# Design review: a helical minibinder against ribosomal protein uL23

The target was uL23, a protein of the large ribosomal subunit.

Target sequence: MKEKQKKGKENYNPWNILIYPHLAEKSINMVDAENKLVFIVRKDANKKDIKEAVERGFDVKVEKVNVEITRKGQKKAYVKLKSQYSASDIASRLGLI

The site was largely nonpolar, taking in target Trp15, Tyr20, Pro21, Leu23, Ile28, Phe39 and Phe58, along with acidic Glu25 and the C-terminal Leu96 and Ile97. The binder had 63 residues in three helices, with helix 3 making most of the contacts.

Starting binder: DIKEILKKFKNPEDVERAMEEAVKLARYSDDPEERRELMILIFAMMAKYAKMRKKEEAEEESQ

All structures and outcomes here were computed from predicted interfaces, not measured. Each candidate was made from the running best, initially the starting binder.

## 1. V23L and F43N

Binder Val23, in helix 2, touched target Tyr20 and Leu23; binder Phe43, in helix 3, lay against target Pro21, Leu37, Phe39 and Phe58. The candidate was predicted to bind far less strongly than the running best. No reliable pose emerged. Putting polar asparagine in a hydrophobic patch was probably costly, though neither mutation was tested alone.

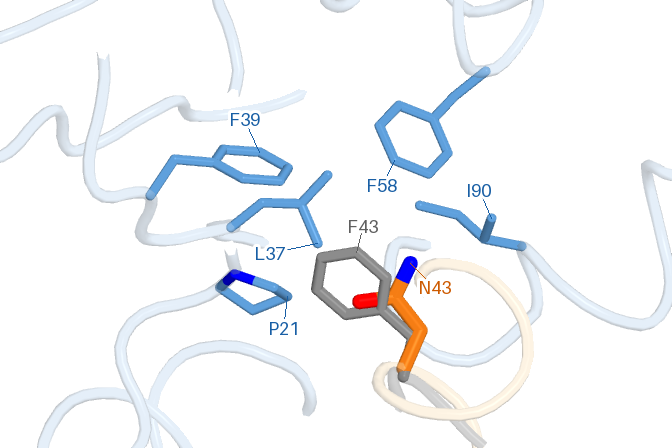
F43N overlaid on the earlier pose near target Pro21, Leu37, Phe39 and Phe58, with the old side chain gray, the new orange and target residues blue. These views use one predicted model apiece and draw its polar contacts as dashes; the text goes by what most predictions agree on, which may be fewer bonds.

## 2. M46Q and A50V

In helix 3, Met46 rested on target Leu23 and Ile28, while Ala50 grazed target Ile28 and Asn29. Predicted binding fell steeply. The binder could not be placed with confidence. Glutamine is about as long as methionine, but its amide may suit this nonpolar surface poorly.

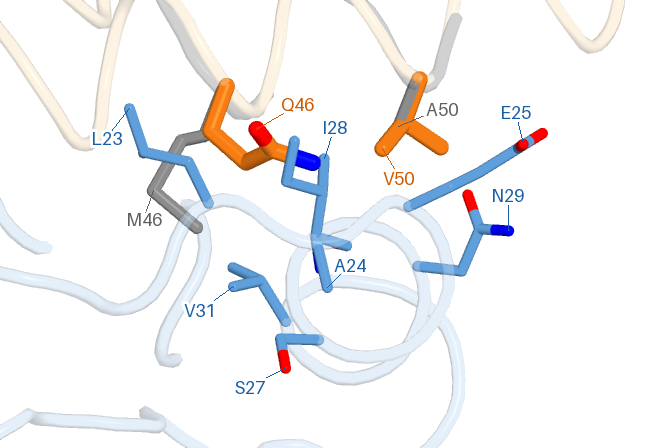
M46Q and A50V overlaid on the earlier pose near target Leu23, Ile28 and Asn29.

## 3. R36L and M39I

Both helix 3 residues touched target Trp15, and Met39 also reached target Leu18 through Pro21 and Phe58. The complex was expected to form less readily. Its geometry was uncertain, leaving no contacts to show whether the lost charge or the branched isoleucine mattered.

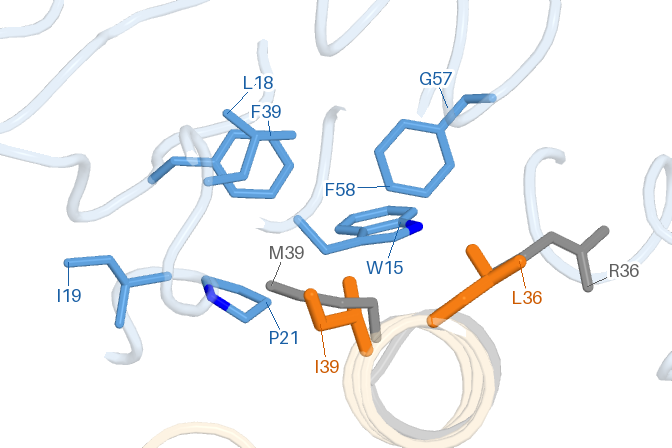
R36L and M39I near target Trp15, Pro21 and Phe58.

## 4. M39H

Binder Met39, lying among target Trp15, Tyr20 and Phe58, now changed alone. The candidate was predicted to bind more strongly, and M39H was carried forward. Histidine kept those aromatic neighbours and target Pro21, gave up Leu18 and Ile19, and added Phe39. Elsewhere, binder Tyr49 gained a hydrogen bond to target Glu25. A compact ring plausibly fitted this aromatic pocket well.

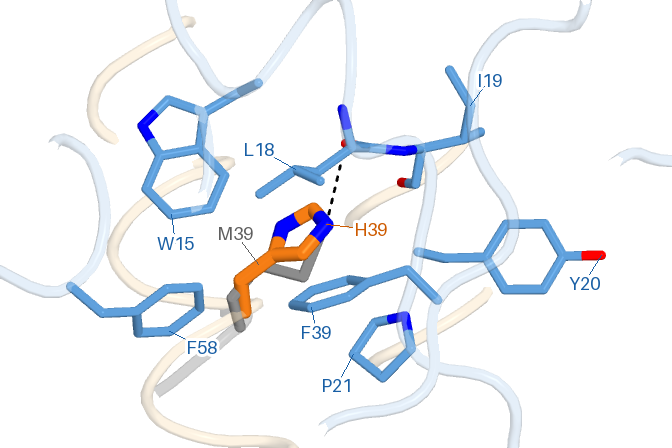
M39H among target Trp15, Tyr20, Phe39 and Phe58.

## 5. Y49N and R53L

In helix 3, Tyr49 touched target Ile28 and hydrogen-bonded to target Glu25, which also formed a salt bridge with binder Arg53. Modelled binding dropped sharply. There was no dependable pose; removing both partners of the acid was a likely cause.

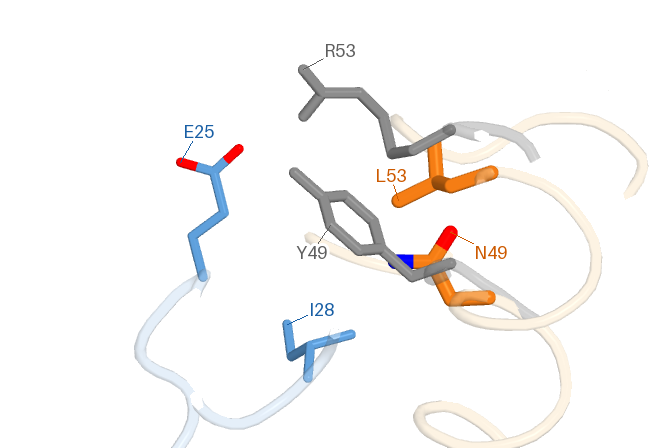
Y49N and R53L near target Glu25 and Ile28.

## 6. I2Y and A50V

Ile2, in helix 1, contacted target Leu96 and Ile97, while binder Ala50 sat at the interface margin. The complex was predicted to form about as readily, and neither mutation was kept. Tyr2 found no stable partner, and Val50 only brushed target Ile28 and Asp32. This tolerance of valine suggested that M46Q drove the loss in candidate 2.

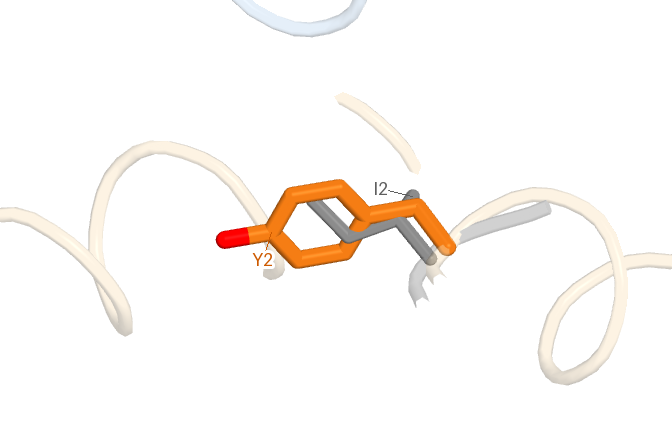
I2Y, with the old binder overlaid on the new pose and no target residue close enough to draw.

## 7. E60A and S62N

Glu60 and Ser62, at the end of helix 3, made no lasting target contact. Predicted binding roughly matched the running best, which stayed in place. The replacements were equally unengaged, presumably lying beyond the interface.

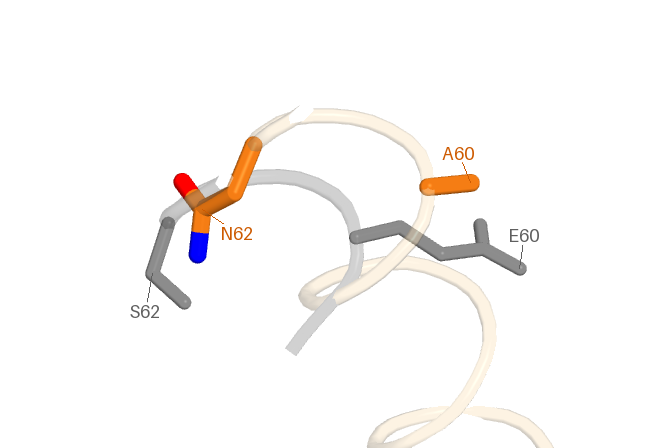
E60A and S62N, with no target residue close enough to draw.

## 8. H39F and I42F

Binder His39 occupied the aromatic pocket, and nearby Ile42 touched target Pro21. Computed binding declined. Phe39 added target Leu18 and Ile19, and Phe42 reached target Leu23, but binder Val23 lost that leucine and binder Ile40 lost target Phe58. The larger side chains may have displaced their neighbours.

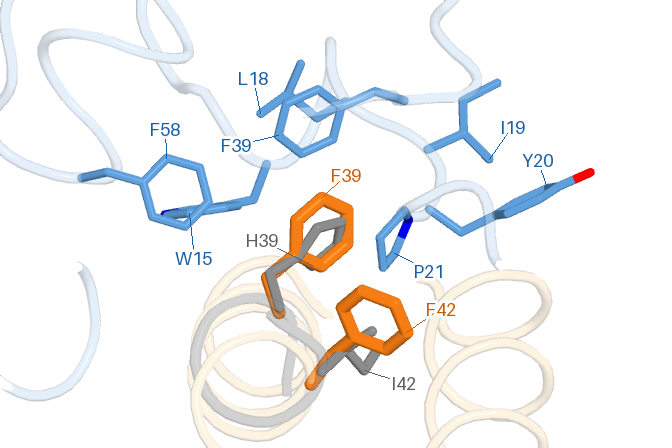
H39F and I42F near target Trp15, Pro21 and Phe58.

## 9. L6F and E37K

Leu6, in helix 1, skimmed target Ile97; Glu37, in helix 3, had no consistent target partner. The complex was expected to form more readily, and both mutations were kept. Phe6 settled against target Ile97 and Lys37 against target Leu96, while binder Ile2 loosened from both. Either the broader ring or lysine's hydrocarbon stem could have improved coverage of the target's nonpolar tail.

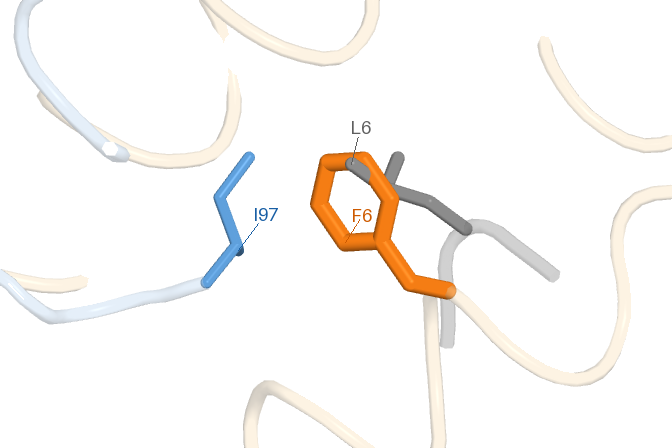
L6F beside target Ile97.

## 10. R27L and A47L

Arg27, in helix 2, lay on target Tyr20, and Ala47, in helix 3, on target Ser88. The candidate was predicted to bind far less strongly. Both leucines kept those partners, and Leu47 reached target Val31, which binder Met46 lost. Crowding at position 47 was possible, but the contacts scarcely explained so large a drop.

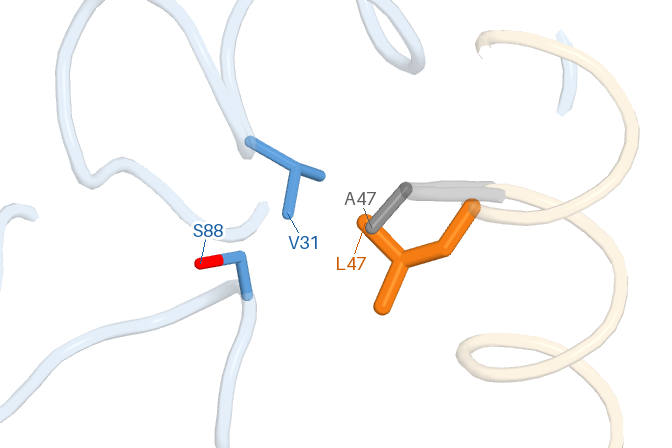
A47L near target Val31 and Ser88.

## 11. R36M and A47L

Binder Arg36 touched target Trp15 and hydrogen-bonded to the backbone of target Gly57; Ala47 again faced target Ser88. Predicted binding went steeply downward. Met36 kept the tryptophan contact without the hydrogen bond, Leu47 stayed on the serine, and binder Met46 again lost target Val31. The repetition cast suspicion on A47L without isolating it.

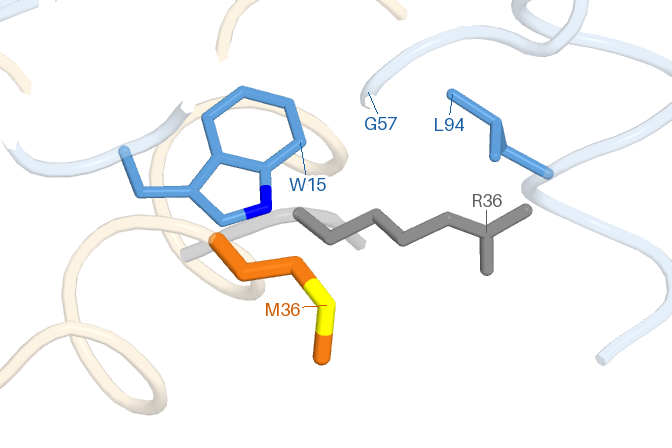
R36M near target Trp15 and Gly57.

## 12. I2F and E16R

Binder Ile2 now only grazed target Leu96 and Ile97, and Glu16, in helix 2, had no persistent target contact. The complex was predicted to form more readily, and both mutations joined the running best. Phe2 remained peripheral, whereas Arg16 formed a salt bridge with target Glu25 and a hydrogen bond to the backbone of target Leu23. Binder Tyr49 also regained its bond to that glutamate. Reversing the charge near a target acid was the likelier contributor.

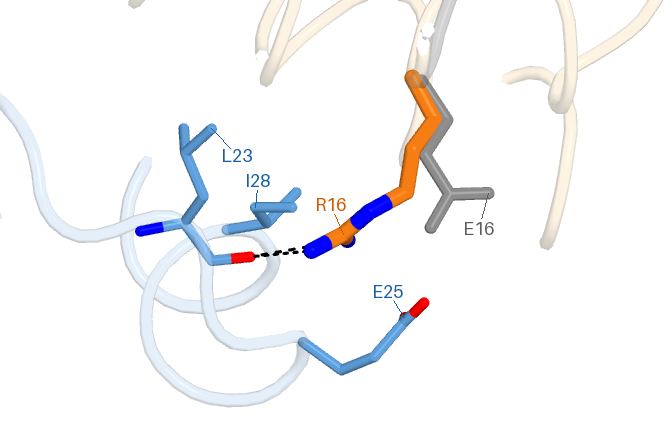
E16R near target Leu23 and Glu25.

## 13. R35Y and M46S

Arg35, in helix 3, touched target Trp15 and hydrogen-bonded to the backbone of target Ile19; binder Met46 spanned target Pro21, Leu23, Ile28 and Val31. Modelled binding was far weaker. Tyr35 retained only target Trp15, and Ser46 only target Ile28 and Val31. Binder Val23 and Arg27 also lost their packing. These losses apparently outweighed a new salt bridge from binder Lys51 to target Asp32.

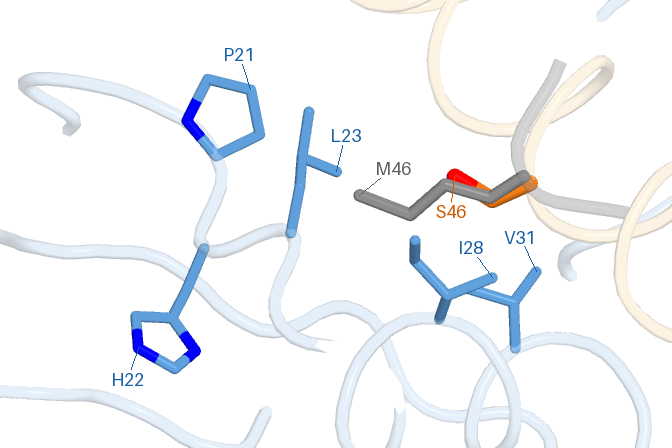
M46S near target Pro21, Leu23, Ile28 and Val31.

## 14. F6I and Y49H

Binder Phe6 rested on target Ile97, while Tyr49 engaged target Glu25 and Ile28. Predicted binding decreased. Ile6 hardly reached its partner, and His49 kept only target Ile28, losing the hydrogen bond. Shorter reach at either position may have been responsible.

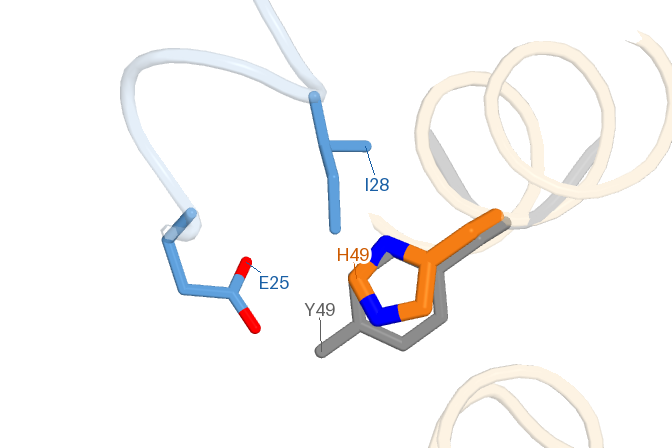
Y49H near target Glu25 and Ile28.

## 15. R35Y and R36Y

Both binder arginines lay against target Trp15, bonding respectively to the target backbone at Ile19 and Gly57. The complex was expected to form far less readily. The tyrosines still touched the tryptophan but made neither hydrogen bond, and binder Pro32 lost its backbone bond to it. Rigid rings probably could not reproduce arginine's pairing of a flexible stem with a hydrogen-bonding tip.

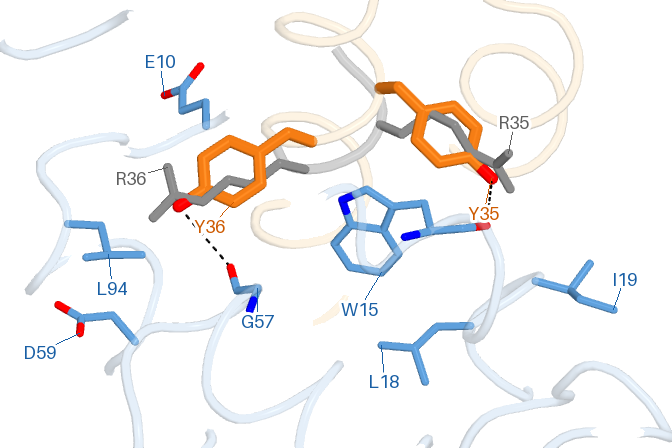
R35Y and R36Y near target Trp15, Ile19 and Gly57.

## 16. M19L

Met19, in helix 2, contacted target Leu23. The candidate was predicted to bind about as strongly as the running best and was not kept. Leucine preserved the contact, suggesting either nonpolar side chain would serve, although binder Arg16 lost its hydrogen bond to the target backbone.

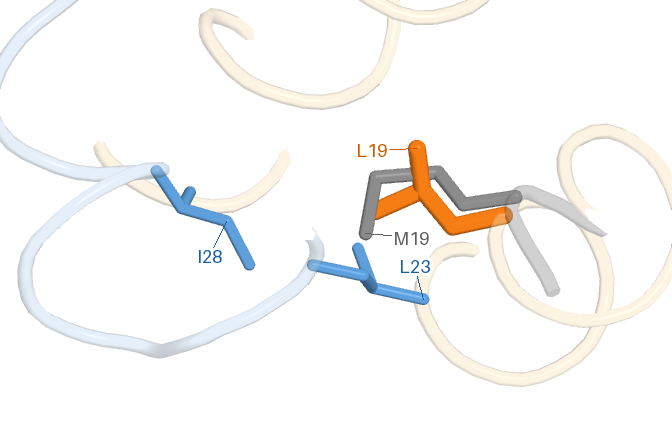
M19L near target Leu23 and Ile28.

## 17. H39F and L41F

Binder His39 touched target Trp15, Pro21, Phe39 and Phe58; Leu41, also in helix 3, touched target Leu96. Computed binding moved downward. Binder Phe39 added target Leu18 and Tyr20, Phe41 switched to target Ile97, and binder Pro32 lost its bond to target Trp15. Both H39F candidates had now fared worse, hinting that the pocket preferred the smaller, more polar ring.

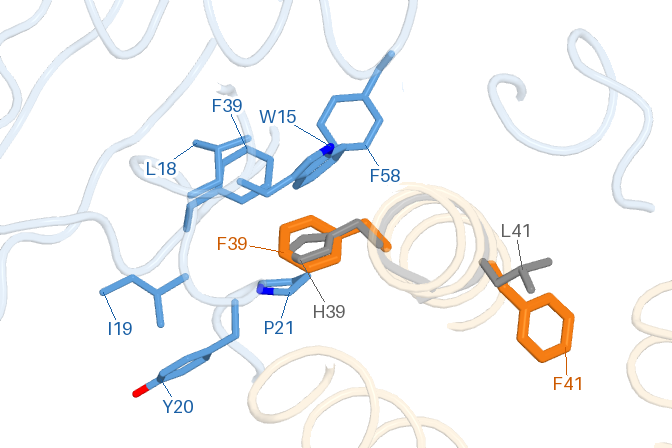
H39F and L41F, with target Trp15, Tyr20, Pro21 and Phe58.

## 18. F43W and M46N

Binder Phe43 and Met46 together covered the hydrophobic centre, including target Pro21, Leu23, Ile28, Val31 and Phe58. The complex was predicted to form much less readily. No trustworthy pose resulted. Tryptophan may have been too bulky, asparagine too short and polar, or both.

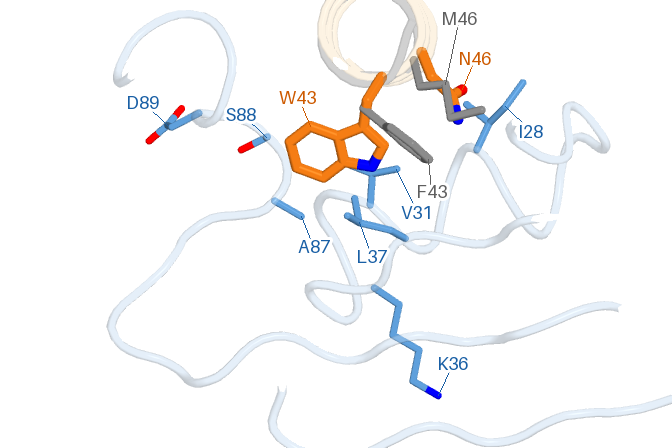
F43W and M46N overlaid on the earlier pose near target Ile28, Val31, Leu37 and Ser88.

## 19. A26I and L41F

Ala26, in helix 2, had no regular target contact, and binder Leu41 lay on target Leu96. The candidate was predicted to bind more strongly, and both mutations were kept. Ile26 lightly touched target Ile19 and Pro21, Phe41 moved to target Ile97, and binder Phe2 took up target Leu96. Fuller nonpolar coverage may have helped, though neither mutation was isolated. The result also pointed to H39F as the liability in candidate 17.

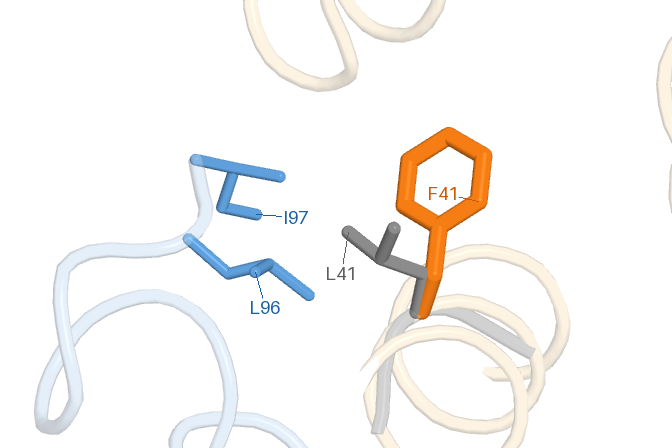
L41F near target Leu96 and Ile97.

## What the predictions favor

Candidate 19 was the overall best, with predicted binding far better than at the start. It carried I2F, L6F, E16R, A26I, E37K, M39H and L41F.

Final binder: DFKEIFKKFKNPEDVRRAMEEAVKLIRYSDDPEERRKLHIFIFAMMAKYAKMRKKEEAEEESQ

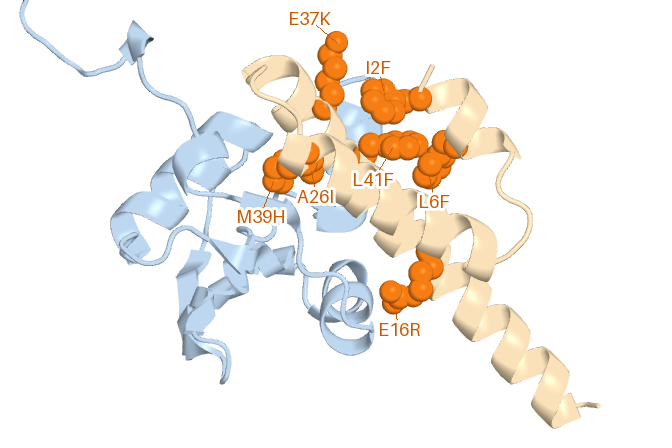
The final complex, with the target pale blue, the binder pale orange and side chains changed from the start as orange spheres.

The predictions favor an interface carried by helix 3: compact histidine at 39 in the aromatic pocket, phenylalanine at 43 and a long nonpolar side chain at 46. Only M39H improved the design as a single mutation, so the other preferences are inferred from pairs.

Around that core, they favor arginines at 35 and 36 to meet target Trp15 and nearby backbone, and binder Arg16, Tyr49 and Arg53 to surround target Glu25. Phenylalanines at 2, 6 and 41, with lysine at 37, cover target Leu96 and Ile97. Binder positions 19, 50, 60 and 62 appear tolerant of the changes tried.

The changes to avoid, on these predictions, are polar side chains at 43 or 46, extra bulk at 43 or 47, phenylalanine at 39, and any that strip away the bonds to the target's backbone or its Glu25.